Designing a nanobody against Trichuris dynein light chain

The site on dynein light chain from the whipworm Trichuris posed a problem of mixed chemistry. Its largely helical surface set hydrophobic side chains among acids and bases, so a binder had to cover the greasy parts without leaving charged groups stripped of water and unpaired.

Target sequence: MPQYANEHDVVALVFWVTNYKPTVELSEMDDEGQNLAIDLAIEALNKQMTERNVAAEIKRGFDNFYGGKWQCIVGREFSSHFDHEPNCFIYYFIGKYAILLWR

Starting nanobody: EVQLVESGGGLVQAGGSLRLSCAASGFTVSDYYMDWYRQAPGKQRVVVASILTIGITLYSNSVKGRFTISRDNAKNTVYLQMNSLKPEDTAVYYCAASSSGTSLDDADYWGQGTQVTVSS

Computed backbone of the complex, before any changes:
Amino acid sequence: MPQYANEHDVVALVFWVTNYKPTVELSEMDDEGQNLAIDLAIEALNKQMTERNVAAEIKRGFDNFYGGKWQCIVGREFSSHFDHEPNCFIYYFIGKYAILLWR
Amino acid sequence: EVQLVESGGGLVQAGGSLRLSCAASGFTVSDYYMDWYRQAPGKQRVVVASILTIGITLYSNSVKGRFTISRDNAKNTVYLQMNSLKPEDTAVYYCAASSSGTSLDDADYWGQGTQVTVSS
Repeated sequence: MPQYANEHDVVALVFWVTNYKPTVELSEMDDEGQNLAIDLAIEALNKQMTERNVAAEIKRGFDNFYGGKWQCIVGREFSSHFDHEPNCFIYYFIGKYAILLWR
Repeated sequence: EVQLVESGGGLVQAGGSLRLSCAASGFTVSDYYMDWYRQAPGKQRVVVASILTIGITLYSNSVKGRFTISRDNAKNTVYLQMNSLKPEDTAVYYCAASSSGTSLDDADYWGQGTQVTVSS
């Protein structure tokens, strides 16, 4: 958790983080990519976007940042099977949302 | 009718600065992915700066630290502040808008472009 200047900031952060706790389950991605994936998802969910639109925001951010054509699934329960490029895969959770992102 | 109108291009010496503007009508800029592309002579058009609907900004490696994308929702306008310009930044710059679900290279709306020429 980052350090904050006052008690009100800490309480707001704890509430927000508790509702949208990030958990990386499996990653073939560097720290910069993992942080971007988490930031995009949290910001999109904070805007109360649908799962489809959250996936669109994450994909758009990764297409811009890394190039190529990234794929993203956001949901609560799903199965998948796919191949991915080396260093181009992350499976993570933001709260209850499961997120699968690859290229 | 949707329109994107770029302005602010011109001739500038290396090391100089320019601010490009992209005035939008027919939609709200904060609801769209807004991008600046550039196309140098003989090259393909490439994205250089983006602002997502959620406000996150992203930059190509060639412009990181020198260019800043921003938007002014009250004016329905997106800007590209270009500092420390280099001759390699010489290009036609395009503003583009994309809705959710469109690919980066297939934006819904494009401006006409504004020429930026950086002399050495």

Numbering is sequential along each chain and follows no antibody scheme. All structures and binding effects here came from computation, with nothing measured. Each candidate was made from, and compared with, the best design so far, called the incumbent.

The first candidate combined I54T in CDR2 with S98H in CDR3 and ranked far lower. The binder's Ile54 had nestled among target Leu40, Glu43, Ala44, Lys47, Met49 and Glu57, while its Ser98 hydrogen-bonded to target Arg60. The variant could not be placed reliably, and neither change could be singled out.

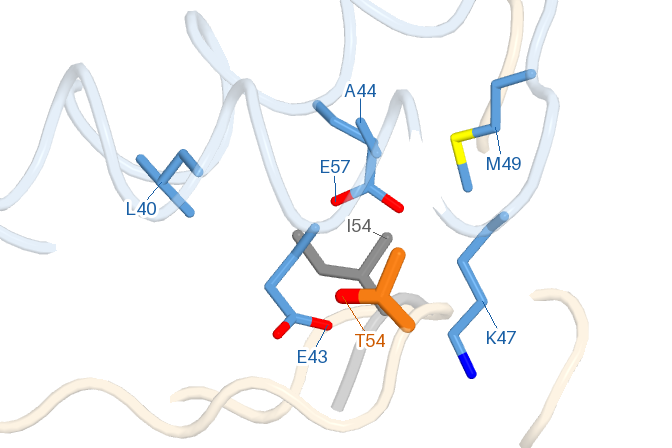
I54T beside target Leu40, Ala44 and Met49, with the old side chain gray, the new one orange and target residues blue. Throughout, dashed lines are the polar contacts of just the one model drawn; the description keeps to bonds found in a majority of the models.

I54G with S98R came out far behind in the prediction. Glycine removed the side chain that filled the Ala44 and Met49 patch, and arginine brought positive charge toward target Arg60. Either could explain why no dependable complex emerged.

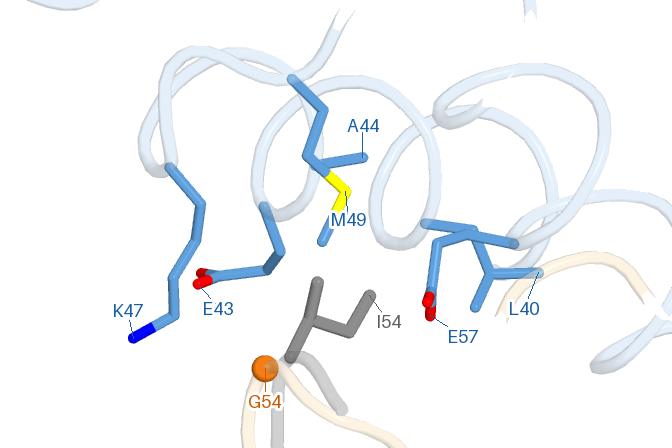
I54G overlaid on the earlier pose, with target Ala44, Lys47 and Met49.

Pairing L58K with S100V produced a large predicted loss. The binder's Leu58 had rested on target Gly61 and Phe65, whereas its Ser100 only grazed Asn53 and Ala56. The new arrangement was uncertain, but a charge on that nonpolar surface seemed the likelier culprit.

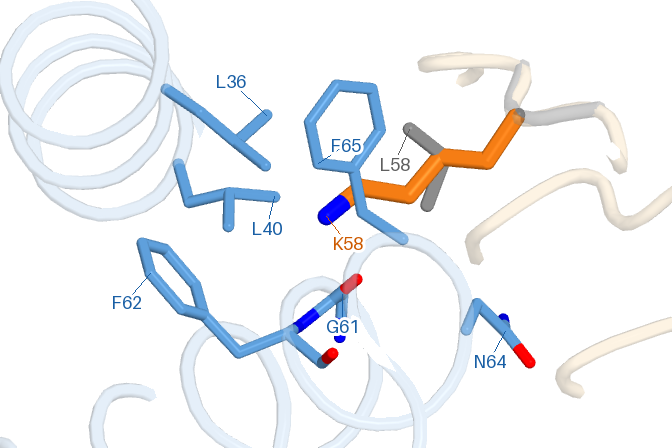
L58K on the earlier pose, near target Gly61 and Phe65.

D35S together with I56L was expected to hurt badly. Asp35 in CDR1 had formed a salt bridge with target Arg60, and Ile56 in CDR2 had lain against target Asp39, Leu40 and Glu43. Serine gave up the charge and leucine moved a branch point, but their new contacts could not be established.

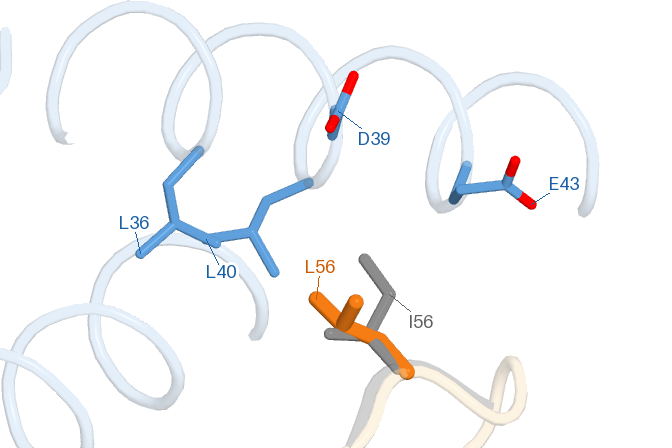
I56L on the earlier pose, with target Asp39, Leu40 and Glu43.

For D35Y plus L52N, the predicted effect was strongly negative. Tyrosine could not reproduce the salt bridge, and asparagine put a polar group where the binder's Leu52 had lightly brushed target residues including Leu40 and Gly61. No trustworthy pose was available to separate these effects.

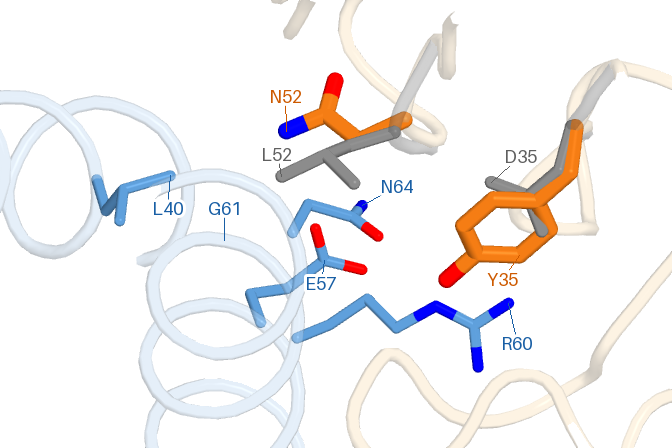
L52N and D35Y on the earlier pose, near target Glu57, Arg60 and Gly61.

L104F alone ranked far below the incumbent. Leu104 in CDR3 had leaned on target Arg60 and Asn64. With the larger ring this nanobody had no well-defined placement, which the old contacts did not explain.

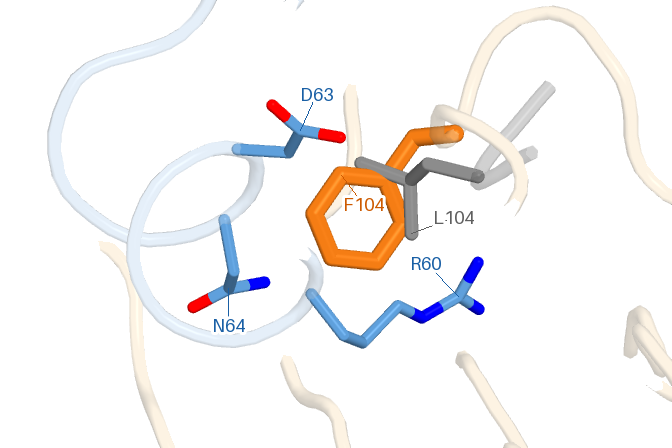
L104F with target Arg60, Asp63 and Asn64.

The single substitution D35T brought a large predicted loss and left the binding mode unresolved. Neutral threonine cannot form an ion pair with target Arg60, so this result suggested that the binder's carboxylate mattered in its own right.

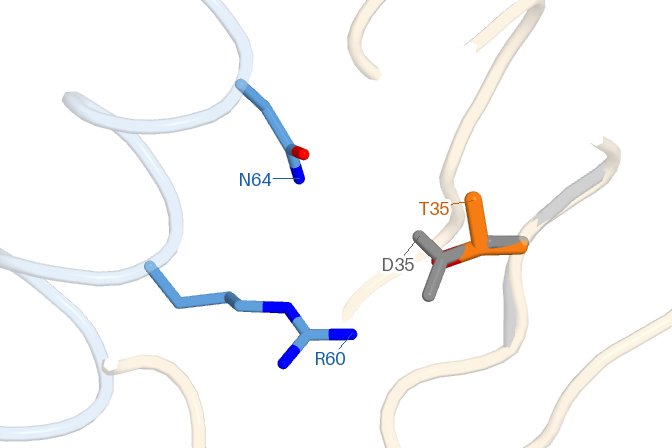
D35T on the earlier pose, beside target Arg60 and Asn64.

S98R, now by itself, fell far behind in the prediction. A small hydroxyl partner for target Arg60 had become a long cation. Repulsion or crowding was plausible, although there was no reliable structure in which to check.

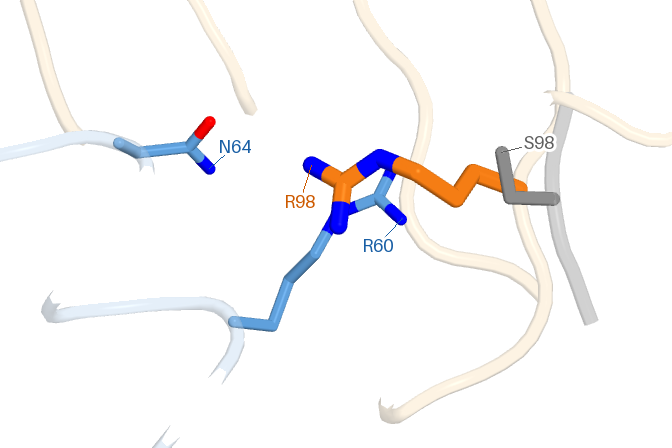
S98R on the earlier pose, with target Arg60 and Asn64.

S100D also ranked much lower. The binder's Ser100 had scarcely reached target Asn53 and Ala56, yet the aspartate variant found no convincing orientation. Such slight contacts did not account for the result.

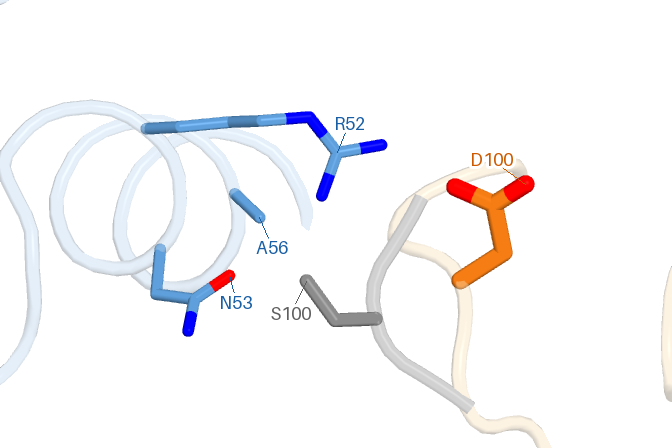
S100D on the earlier pose, near target Arg52, Asn53 and Ala56.

I54L had a strongly negative predicted effect. Leucine matches isoleucine in size and greasiness, but the fit around target Ala44 and Met49 was no longer modelled with confidence. That pointed to shape, since isoleucine branches at the beta carbon and leucine one carbon farther out.

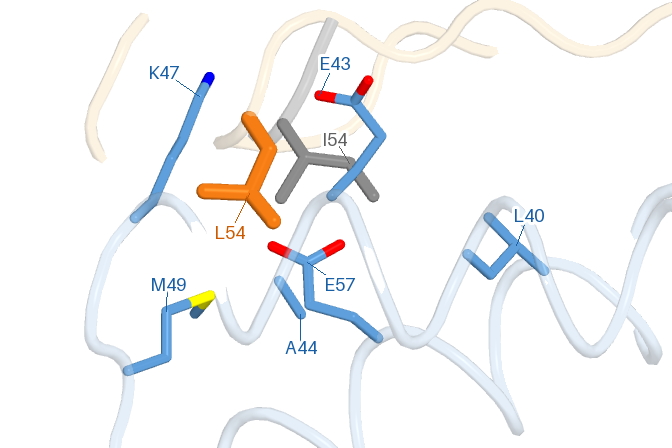
I54L among target Leu40, Ala44, Lys47 and Met49.

Y33F and D35Y, both in CDR1, together came out far behind in the prediction. The binder's Tyr33 had lain against target Glu57 and Arg60 and hydrogen-bonded to the glutamate. The pair removed both that hydroxyl and the acid facing Arg60, leaving no credible pose. The cost of Y33F alone remained unknown.

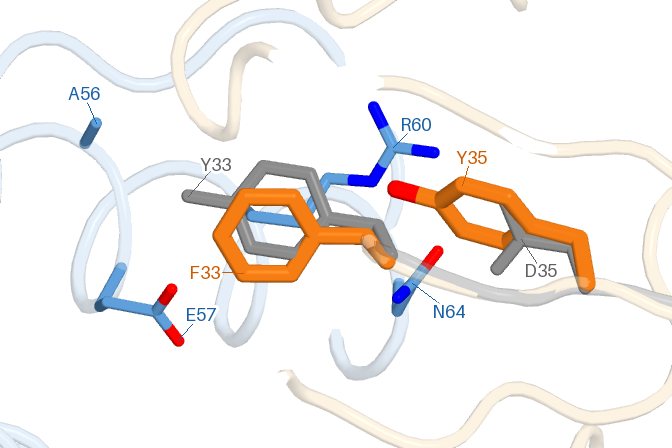
Y33F and D35Y on the earlier pose, with target Glu57 and Arg60.

Y59N in CDR2 ranked higher and became the incumbent. Tyr59 had made no persistent contact, whereas Asn59 formed a backbone-to-backbone hydrogen bond with target Gln3. The binder's Thr57 gained a similar bond with target Ala5, and its Ile56 now touched Asn6. This resembled strand pairing along the target's N-terminal segment. Because the new bonds used main-chain atoms, asparagine probably acted indirectly, perhaps by letting the two backbones approach.

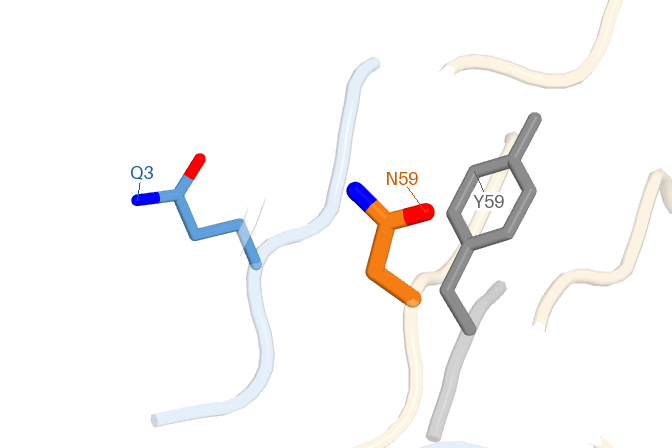
Y59N with target Gln3.

On that background, I56A with S100F gave a large predicted loss. Alanine cut back a side chain that had spanned target Asn6, Asp39, Leu40 and Glu43, while phenylalanine added bulk where serine had just skimmed target Ala56. The resulting geometry was too uncertain to apportion blame.

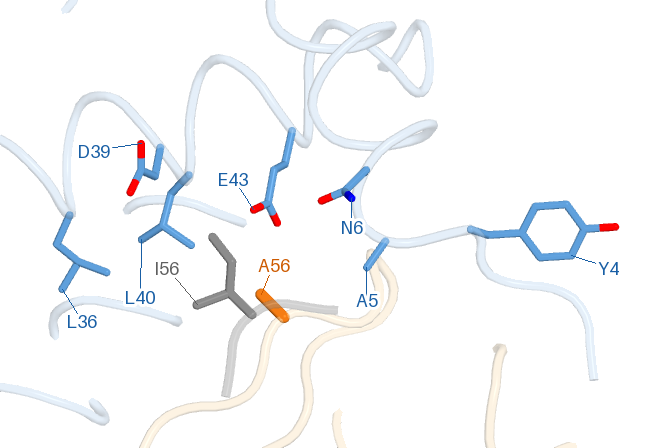
I56A with target Asn6, Asp39, Leu40 and Glu43.

I56D was expected to hurt severely. No clear pose emerged, but the old one suggested why: a carboxylate would replace hydrophobic cover on target Leu40 and sit near the like charges of Asp39 and Glu43.

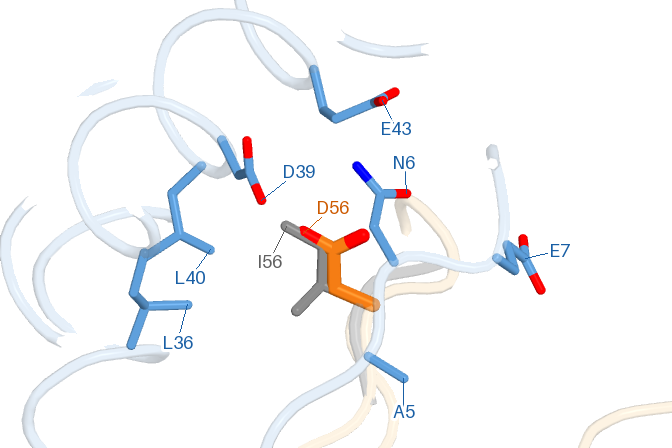
I56D on the earlier pose, beside target Asp39, Leu40 and Glu43.

I54V with S98A came out ahead in the prediction, and both were carried forward. Val54 kept the beta branch and the contacts with target Glu43, Lys47, Met49 and Glu57, exchanging Leu40 for Ala44 relative to the incumbent. Its backbone and that of neighbouring Thr53 gained hydrogen bonds to target Glu57, so the shorter side chain may have let the loop settle closer. Meanwhile Ala98 gave up the hydrogen bond to target Arg60, and the binder's Leu58 lost contact with Leu36 and Gly61. The predicted gain belonged to the pair, as neither was tested alone.

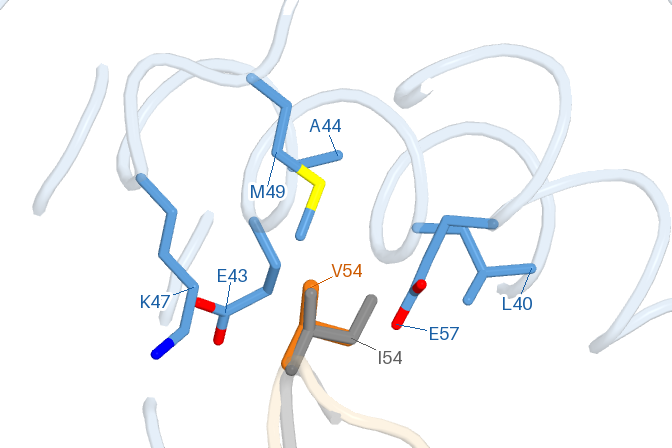
I54V among target Glu43, Ala44, Lys47, Met49 and Glu57.

L52E combined with G55D ranked far lower. The binder's Leu52 had been in marginal contact with target Leu40, Glu57, Arg60 and Gly61, and its Gly55 with Ala5 and Glu7. Each new acid might have been repelled by a glutamate, and losing glycine might have strained the loop, but the variant could not be positioned well enough to tell.

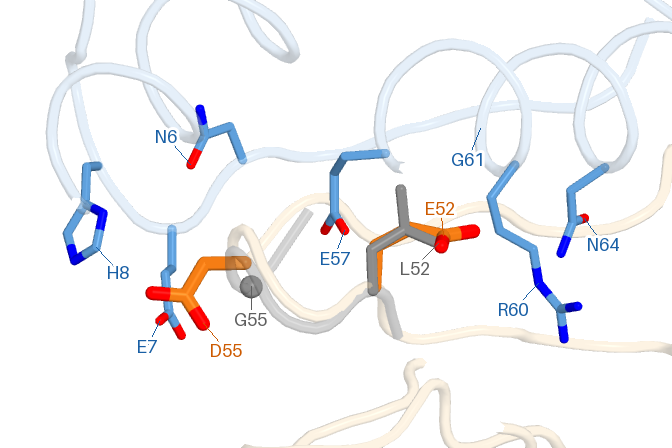
L52E and G55D on the earlier pose, near target Glu7, Glu57 and Arg60.

The predicted effect of S50A with I56L was large and negative. Ala50 lost the serine's hydrogen bond to target Asn64. Leu56 kept target Leu40 and picked up Leu36 but let go of Tyr4, Asn6 and Asp39. Although the binder's Leu58 regained target Gly61, its framework residue Asn61 lost both packing and a hydrogen bond with target Met1. The missing hydroxyl and reduced contact with the N-terminal segment could each have contributed.

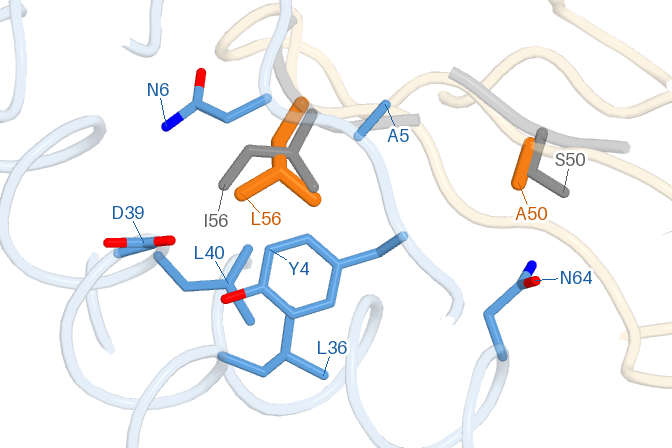
I56L and S50A with target Tyr4, Leu36, Leu40 and Asn64.

L104F, tried again on the current incumbent, yielded a predicted gain and was kept. Phe104 preserved leucine's contacts with target Arg60 and Asn64 and extended to Asp63, as a broad ring could. The same substitution had ranked far lower in the starting design. Perhaps the intervening changes had secured the pose enough for the extra surface to count.

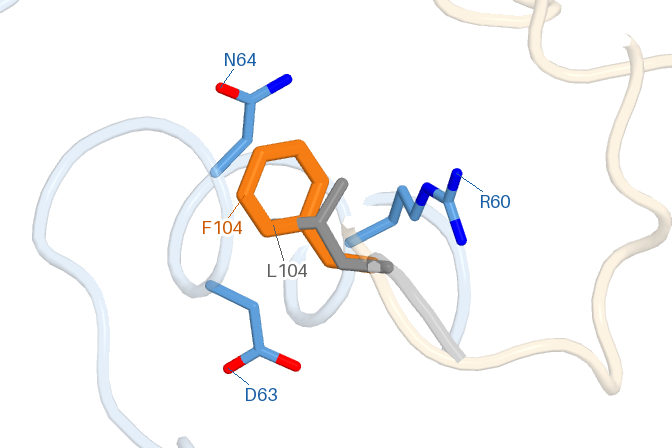
L104F beside target Arg60, Asp63 and Asn64.

V54L finished far behind in the prediction. Valine had fitted around target Ala44 and Met49 with its backbone bonded to Glu57, while leucine again gave no dependable complex. Seeing this in both backgrounds strengthened the case for beta branching.

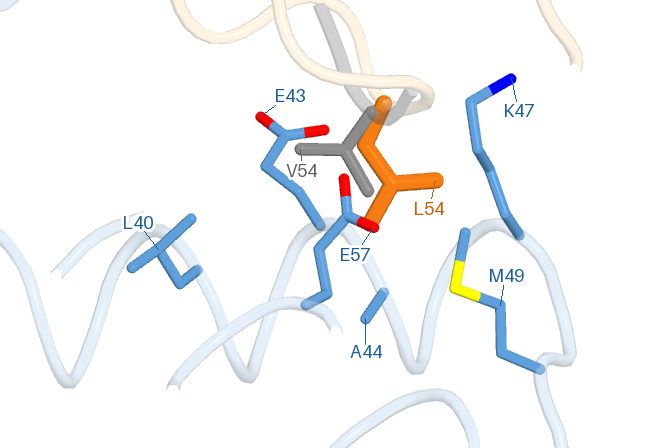
V54L on the earlier pose, with target Ala44, Met49 and Glu57.

The best design overall carried I54V, Y59N, S98A and L104F. It ranked far higher than the start, and its interface was predicted with moderate confidence.

Final nanobody: EVQLVESGGGLVQAGGSLRLSCAASGFTVSDYYMDWYRQAPGKQRVVVASILTVGITLNSNSVKGRFTISRDNAKNTVYLQMNSLKPEDTAVYYCAAASSGTSFDDADYWGQGTQVTVSS

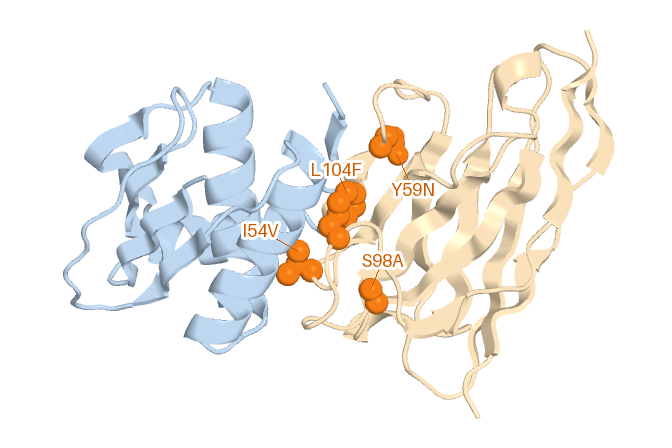
The whole final complex, with the target pale blue, the binder pale orange and side chains that differ from the start as orange spheres.

Taken together, the predictions favored an interface carried largely by CDR2. Binder position 54 suited a compact, beta-branched hydrophobe, valine or isoleucine, against target Ala44 and Met49. The binder's Ile56 and Leu58 supplied nonpolar cover for target Leu40 and Phe65, while the backbones of its Thr57 and Asn59 paired with target Ala5 and Gln3. The target's polar residues were best left with partners: binder Asp35 for Arg60, Tyr33 and Thr53 for Glu57, and Ser50 for Asn64, though only Asp35 was probed alone. In CDR3 the predictions favored a small residue at 98 and, once the other changes were present, phenylalanine at 104. They disfavored leucine at 54, a neutral residue at 35, arginine at 98, and aspartate at 56 or 100.